The target is a VRR-NUC domain-containing protein, possibly just one domain of it. The site is a largely helical surface with a short strand alongside, and the binder is a nanobody.

Target sequence: MKKEETSEKVFERELSKFVEESGGMAVKLLSQFIKGLPDRMFLLKSGIVVFVEFKSTGKKPTKIQSYIHAKIQALGFQVLVVDSVETYEEAKKIINHLLTMQKILYGR

Starting nanobody: EVQLQESGGGLVQAGGSLRLSCAASGSISSSFLAGWYRQAPGKQREVVAVILTGGRIMYVDSVKGRFTISRDNAKNTVYLQMNSLKPEDTAVYYCNVIDFSGRPSLEWGKGTLVTVSS

Predicted starting complex, target first:
Amino acid sequence: MKKEETSEKVFERELSKFVEESGGMAVKLLSQFIKGLPDRMFLLKSGIVVFVEFKSTGKKPTKIQSYIHAKIQALGFQVLVVDSVETYEEAKKIINHLLTMQKILYGR
Amino acid sequence: EVQLQESGGGLVQAGGSLRLSCAASGSISSSFLAGWYRQAPGKQREVVAVILTGGRIMYVDSVKGRFTISRDNAKNTVYLQMNSLKPEDTAVYYCNVIDFSGRPSLEWGKGTLVTVSS
């Protein structure tokens, strides 16, 4: 009876919680004017920005999403796609690494 | 999967220079975050230098002005030019690469030893 949430909603909630508990901000991206934005923008200390697109297992970014992701990457920002337990765990490992790195570089 | 090949370590006299290279092989995008880390005997591994996907560079204070990180995106290679080496720079140096495109991955090299003699 407790399987009404999609895997993408679970991944989005849990990763956002992890980021916020670590002192970052998890911003949901909503725009009436730009289609294909990633679901979340994670703002980490030291000015590090990671965009994340969450997909249900077996789904891929749409054509417009892929186009927008490529534009964001061409500007020098990071975009992750989380579409499975494996990619979720890797994304969490990456974000934790970035948070640890900034503590050492900035001494805070 | 990405594999990292480090090279350029060795023994050098204080005041000397070394250039470390880290070549990434396998499936990697041209958009990656890379860094050099080091671990001295009895100490924790620490970040030395990082280059972000957008080209922003950060250094730990102890190496500023002496070390330069760079990358060649066409060759998927990251460099660390180390000048004015001091005995306290003696450590195993590790390369780290984060590839954000496609399936995200975080990879470490096996390390290359740098020894700086007095």

Residues are numbered sequentially along each chain, not by an antibody scheme. Every structure and outcome here is computed, and none has been measured.

At the start, the binder's CDR3 lies across the target's L80, T87 and I94, its CDR2 reaches from Q78 to M101 and L105, and its framework residues Y37 and W108 rest against the target's H97. Each variant is made from the best design so far, the incumbent, and judged against it. All edits are in the binder.

What happens when L33Y in CDR1 joins P104Q and L106A in CDR3? The combination is expected to hurt badly, and no reliable complex emerges. The binder's L33 only grazes the target's L98, but P104 sits against the target's L80 and T87, and L106 covers its K93, I94 and H97. Losing nonpolar surface in CDR3 is a plausible cause, though the three edits cannot be separated.

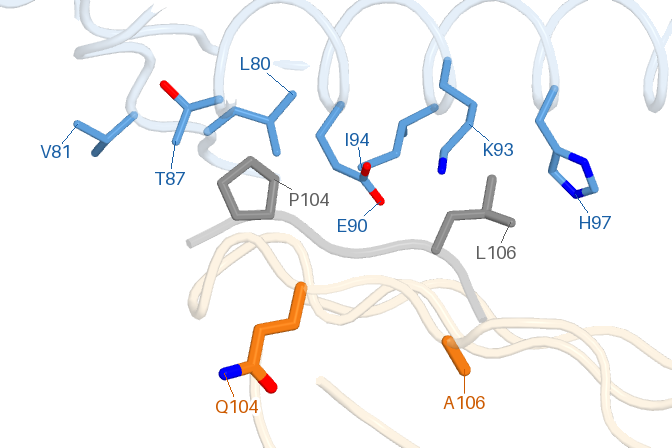
P104Q and L106A, laid onto the earlier design's pose near the target's L80, T87 and I94, with old side chains gray, new ones orange and target residues blue. These views use one predicted model apiece and draw its polar contacts as dashes; only those that persist from model to model count as bonds in the text.

What about V50I in CDR2, with N96Q and S105W in CDR3? They are expected to make no real difference. Isoleucine meets the target's M101 as valine does, and glutamine keeps the hydrogen bond to the target's H97 while also leaning on it. Tryptophan, for all its size, only brushes the target's E90 and I94, just like the serine. The starting design stays.

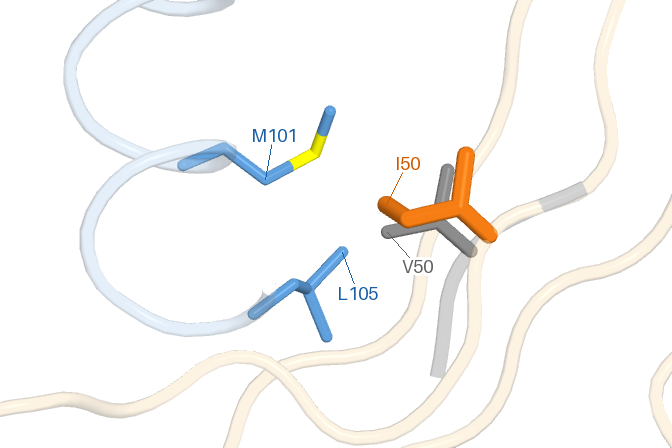
V50I beside the target's M101 and L105.

How does the binder take L52E in CDR2, plus S101F and R103N in CDR3? This set is expected to hurt. Phenylalanine settles against the target's Q73, but glutamate, like leucine, scarcely reaches its Q78. Asparagine gives up arginine's faint contact with a stretch containing the target's acidic D83 and E86, which may cost some electrostatic attraction. The binder's T53 also loses its hydrogen bond to the backbone of the target's G76.

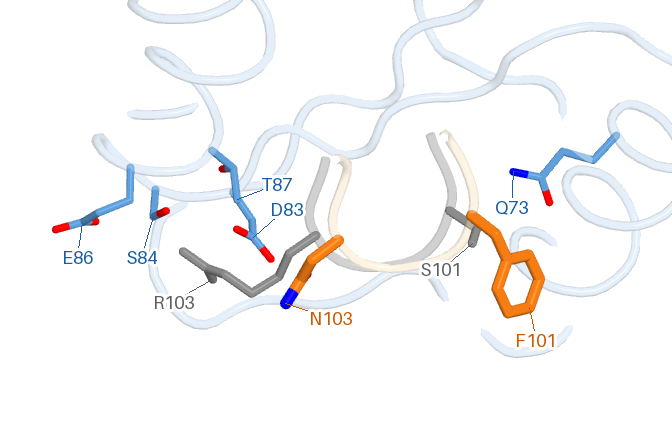
R103N and S101F with the target's Q73, D83 and E86.

And S101G alone? It is expected to help, and this variant becomes the incumbent. Serine hardly touches the target's Q73 and glycine has no steady contact at all, so contacts do not explain the gain. Glycine permits backbone angles that other residues resist, which may let CDR3 sit more comfortably.

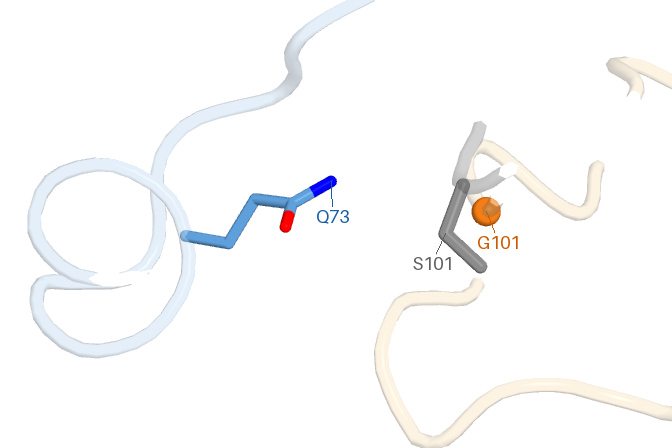
S101G near the target's Q73.

What do L52Y and M58K in CDR2 do alongside P104H in CDR3? Together they are expected to help, and all three are carried forward. Where leucine skims the target's Q78, tyrosine lies against its I48, M101 and Q102 and hydrogen-bonds to Q102. Lysine keeps methionine's contact with the target's L105 and also meets Y106.

Histidine retains proline's partners, the target's L80 and T87, adds V81, E90 and I94, and hydrogen-bonds to the T87 backbone. Both new rings offer a flat face and a polar edge, which plausibly suits this mixed surface, but no single edit can claim the gain.

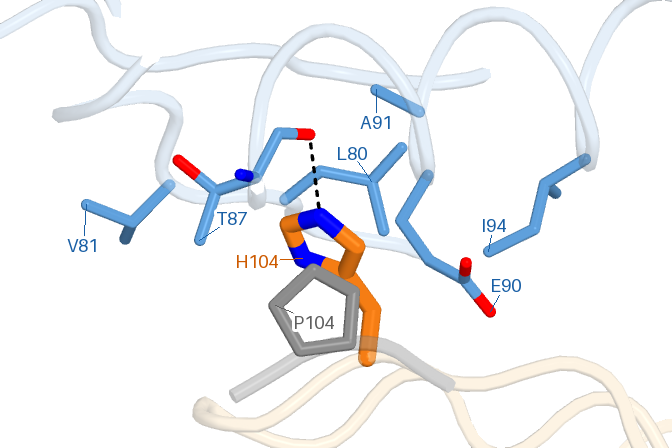
P104H among the target's L80, V81, T87, E90 and I94.

Does L106M change the picture? It is expected neither to help nor to hurt, so the incumbent keeps leucine. Methionine preserves the backbone hydrogen bond to the target's E90 and the contacts with K93 and H97, but lets go of I94. Elsewhere, the binder's H104 picks up the target's A91, while its N96 loses the bond to the target's H97.

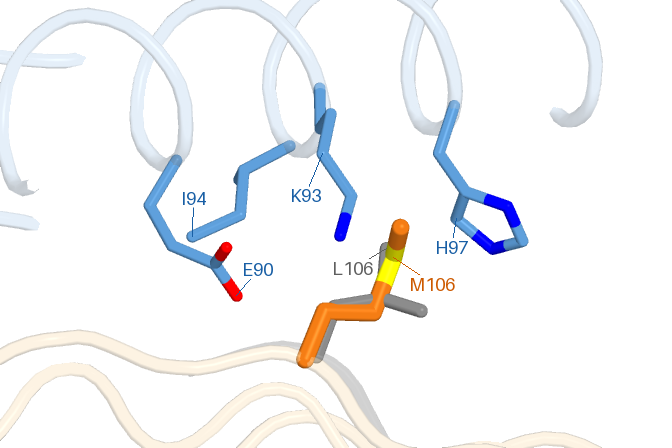
L106M with the target's E90, K93, I94 and H97.

What follows from V50L and K58W in CDR2, with I98H in CDR3? They are expected to hurt severely, and the model cannot place the binder with confidence. In the incumbent, V50 and K58 share the target's L105, and I98 nestles against the target's I94, H97 and L98. A polar ring may suit that greasy patch poorly, or the larger CDR2 residues may crowd each other.

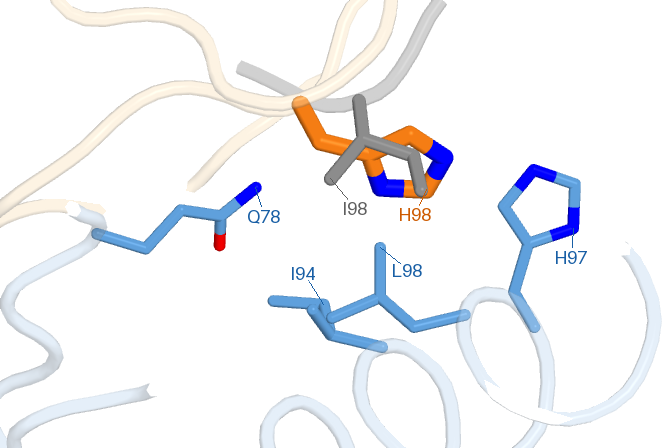
I98H near the target's I94, H97 and L98.

Now take L33I with the CDR3 edits F100Y and L106Q: where do they lead? Again the change is expected to hurt a great deal, with no dependable binding arrangement. The binder's L33 now touches the target's M101, while F100 lies on the target's Q78, L80 and I94, and L106 shares I94. Both CDR3 edits bring polar groups to a partly hydrophobic surface, where burying them could be costly.

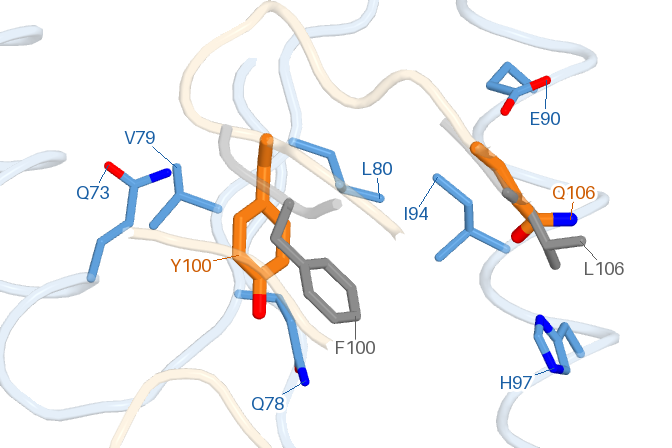
F100Y and L106Q near the target's Q78, L80, I94 and H97.

How do L33F, V50I and S105Y fare? They are expected to hurt sharply, and the binder's placement is too uncertain to read. V50I and a large ring at binder position 105 were tolerated earlier, which casts some suspicion on L33F, although the incumbent has changed since. The binder's L33, V50 and Y52 all meet the target's M101, perhaps leaving little room for more bulk.

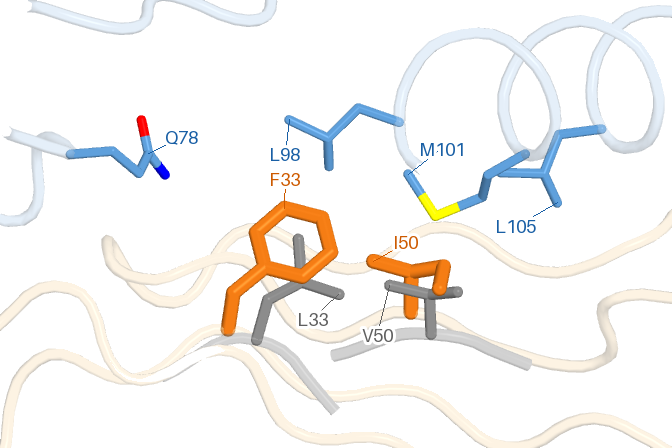
L33F and V50I near the target's L98, M101 and L105.

What of S31G and L33M in CDR1, together with V50L? This variant, too, is expected to hurt greatly, though it does yield a readable complex. Glycine drops a faint contact with the target's F77, methionine adds the target's L98 to M101, and leucine keeps valine's partners there, M101 and L105. But the binder's Y52 no longer rests on the target's M101 and Q102, and its L106 loses the backbone bond to E90. Larger residues may be displacing a useful neighbor.

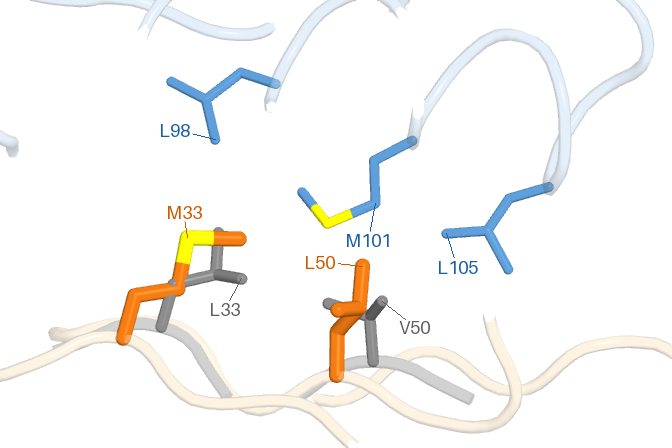
V50L and L33M with the target's L98, M101 and L105.

Where do K58L, I98L and H104A leave the design? They are expected to hurt heavily, and no trustworthy pose results. Alanine cannot reproduce histidine's broad contact from the target's L80 to I94, making it an obvious suspect. Yet leucine also changes the shape presented to the target's I94 and L98, and replaces the lysine lying on its L105 and Y106, so the blame remains shared.

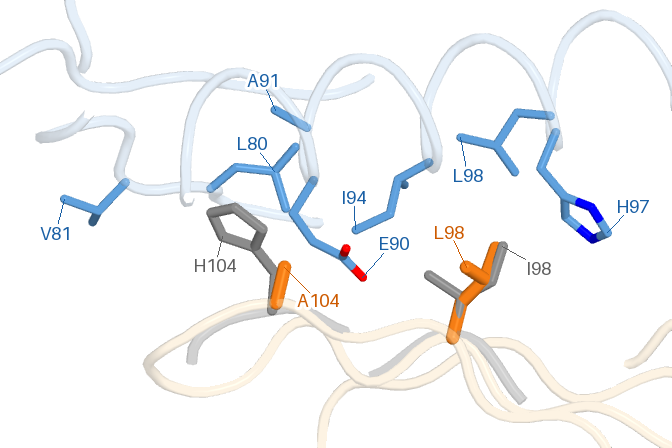
H104A and I98L near the target's L80, E90, I94 and L98.

What comes of combining L33I with D99R and L106M in CDR3? The trio is expected to help, and it makes the new incumbent. Isoleucine touches the target's Q78 where leucine touched M101, and methionine behaves as before. Neither aspartate nor arginine at binder position 99 has a steady target contact.

Nearby, the backbone of the binder's G101 now hydrogen-bonds to the target's Q73 and to the backbone of V79, although the binder's T53 and N96 each lose a hydrogen bond. L106M was neutral alone, so the gain probably involves one or both of the other edits, perhaps through loop shape. Evidently L33I need not be harmful, despite its earlier company.

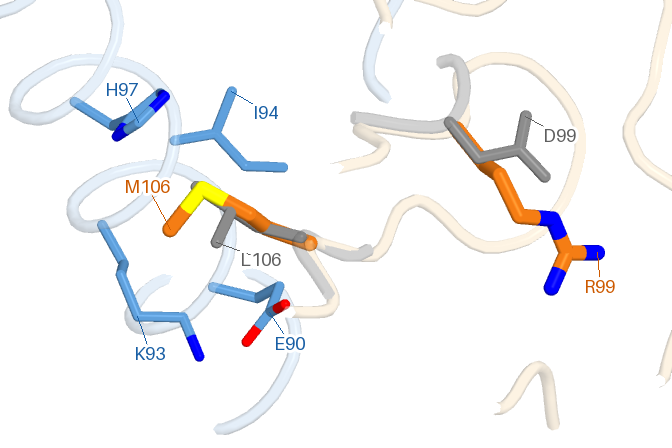
L106M and D99R, with the target's E90, K93, I94 and H97.

What does T53G do in CDR2? It is expected to hurt. Threonine fits against the target's G76 and Q78 and hydrogen-bonds to Q78, whereas glycine only grazes them. With a single edit, the lost side chain is the natural explanation.

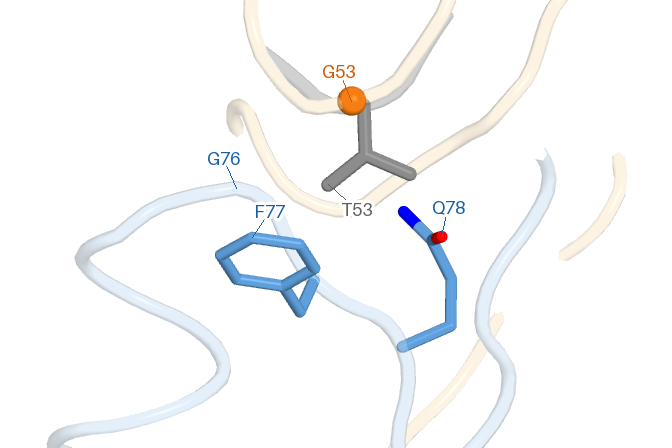
T53G beside the target's G76, F77 and Q78.

And T53S at the same spot? The expected effect is about nil, and threonine stays. Serine gives up the snug packing, but keeps the hydrogen bond to the target's Q78 and adds one to the G76 backbone. Set beside glycine, this suggests that the hydroxyl matters more than the methyl group.

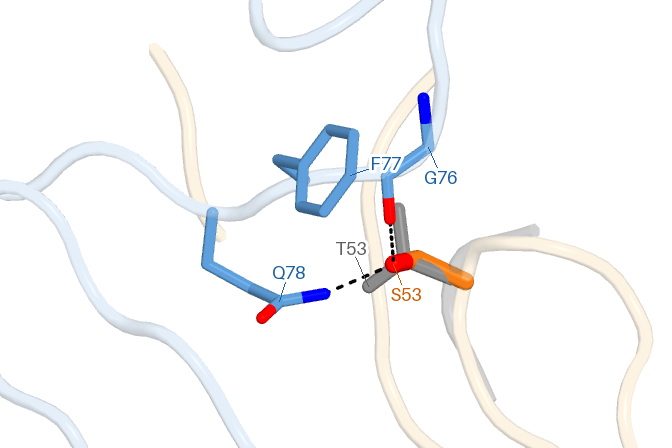
T53S beside the target's G76, F77 and Q78.

What does H104Y bring? It is expected to hurt by a wide margin. Tyrosine keeps most of histidine's partners and the bond to the target's T87 backbone, and even adds one to the V81 backbone. Elsewhere, however, the binder's S31 leaves the target's Q73, its G101 loses the backbone bond to V79, and its R103 loses a salt bridge to E86. The longer ring may fit locally only by shifting the loop around it.

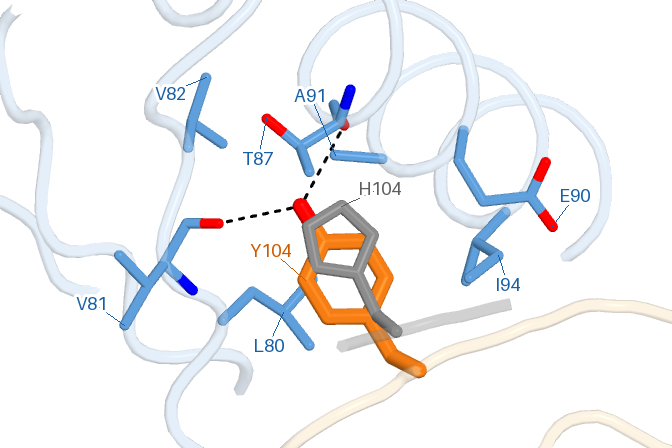
H104Y among the target's L80, V81, T87, E90 and I94.

Suppose T53S returns with I28L in CDR1 and G102S in CDR3: what then? The design is expected to do about as well as before, and the incumbent stands. Binder position 28 has no steady contact either way, and S53 repeats its two hydrogen bonds. The binder's S102 gains a contact with the target's V81 that glycine lacks, while its R103 loses the salt bridge to E86, changes that may offset each other.

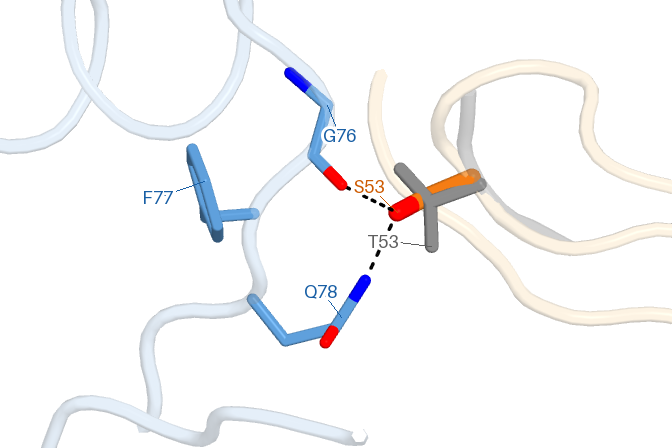
T53S with the target's G76, F77 and Q78.

How do V50P, Y52F and R103Q play out? These edits are expected to hurt. Proline still meets the target's M101 and L105. Phenylalanine keeps the target's I48 and M101 but, lacking a hydroxyl, loses Q102, and neutral glutamine forfeits the salt bridge to the target's E86. Either polar loss could matter, as could proline's constraint on the backbone.

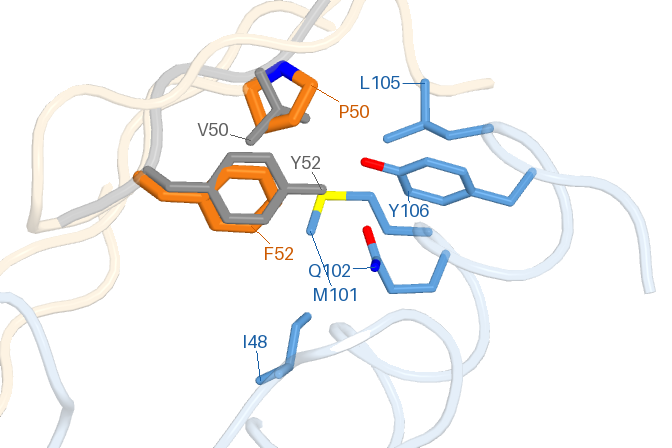
Y52F and V50P with the target's I48, M101, Q102 and L105.

The best design overall is the incumbent carrying L33I, L52Y, M58K, D99R, S101G, P104H and L106M. It has a confidently modelled interface and is predicted to bind far better than the starting nanobody.

Its sequence: EVQLQESGGGLVQAGGSLRLSCAASGSISSSFIAGWYRQAPGKQREVVAVIYTGGRIKYVDSVKGRFTISRDNAKNTVYLQMNSLKPEDTAVYYCNVIRFGGRHSMEWGKGTLVTVSS

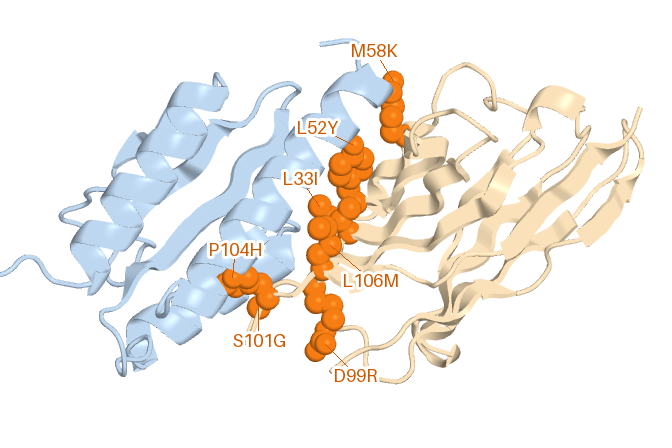
The final complex, with the target pale blue, the binder pale orange and side chains that differ from the start as orange spheres.

What, then, does this target want? The predictions favor nonpolar cover for its L80, I94 and L98, supplied by the binder's I98 and F100, with leucine or methionine at 106 against the target's K93 and H97. The binder's framework Y37 and W108 also hold H97, though neither was varied. Around the target's M101 and L105, they favor a compact hydrophobic residue at binder position 50, tyrosine at 52 reaching the target's Q102, and lysine at 58 along its Y106.

The best-isolated preferences in the binder are a small hydroxyl side chain at 53 for the target's Q78, glycine over serine at 101, and histidine over tyrosine at 104. Arginine at 103, facing the target's E86, looks useful but is less certain, since one variant loses that bridge at no net cost.

The predictions argue against stripping the side chain from binder position 53 or putting tyrosine at 104. On the weaker evidence of combined edits, they also discourage added bulk at 33 and more polar residues at 98, 100 and 106. A new contact is worth little if it dislodges those around it.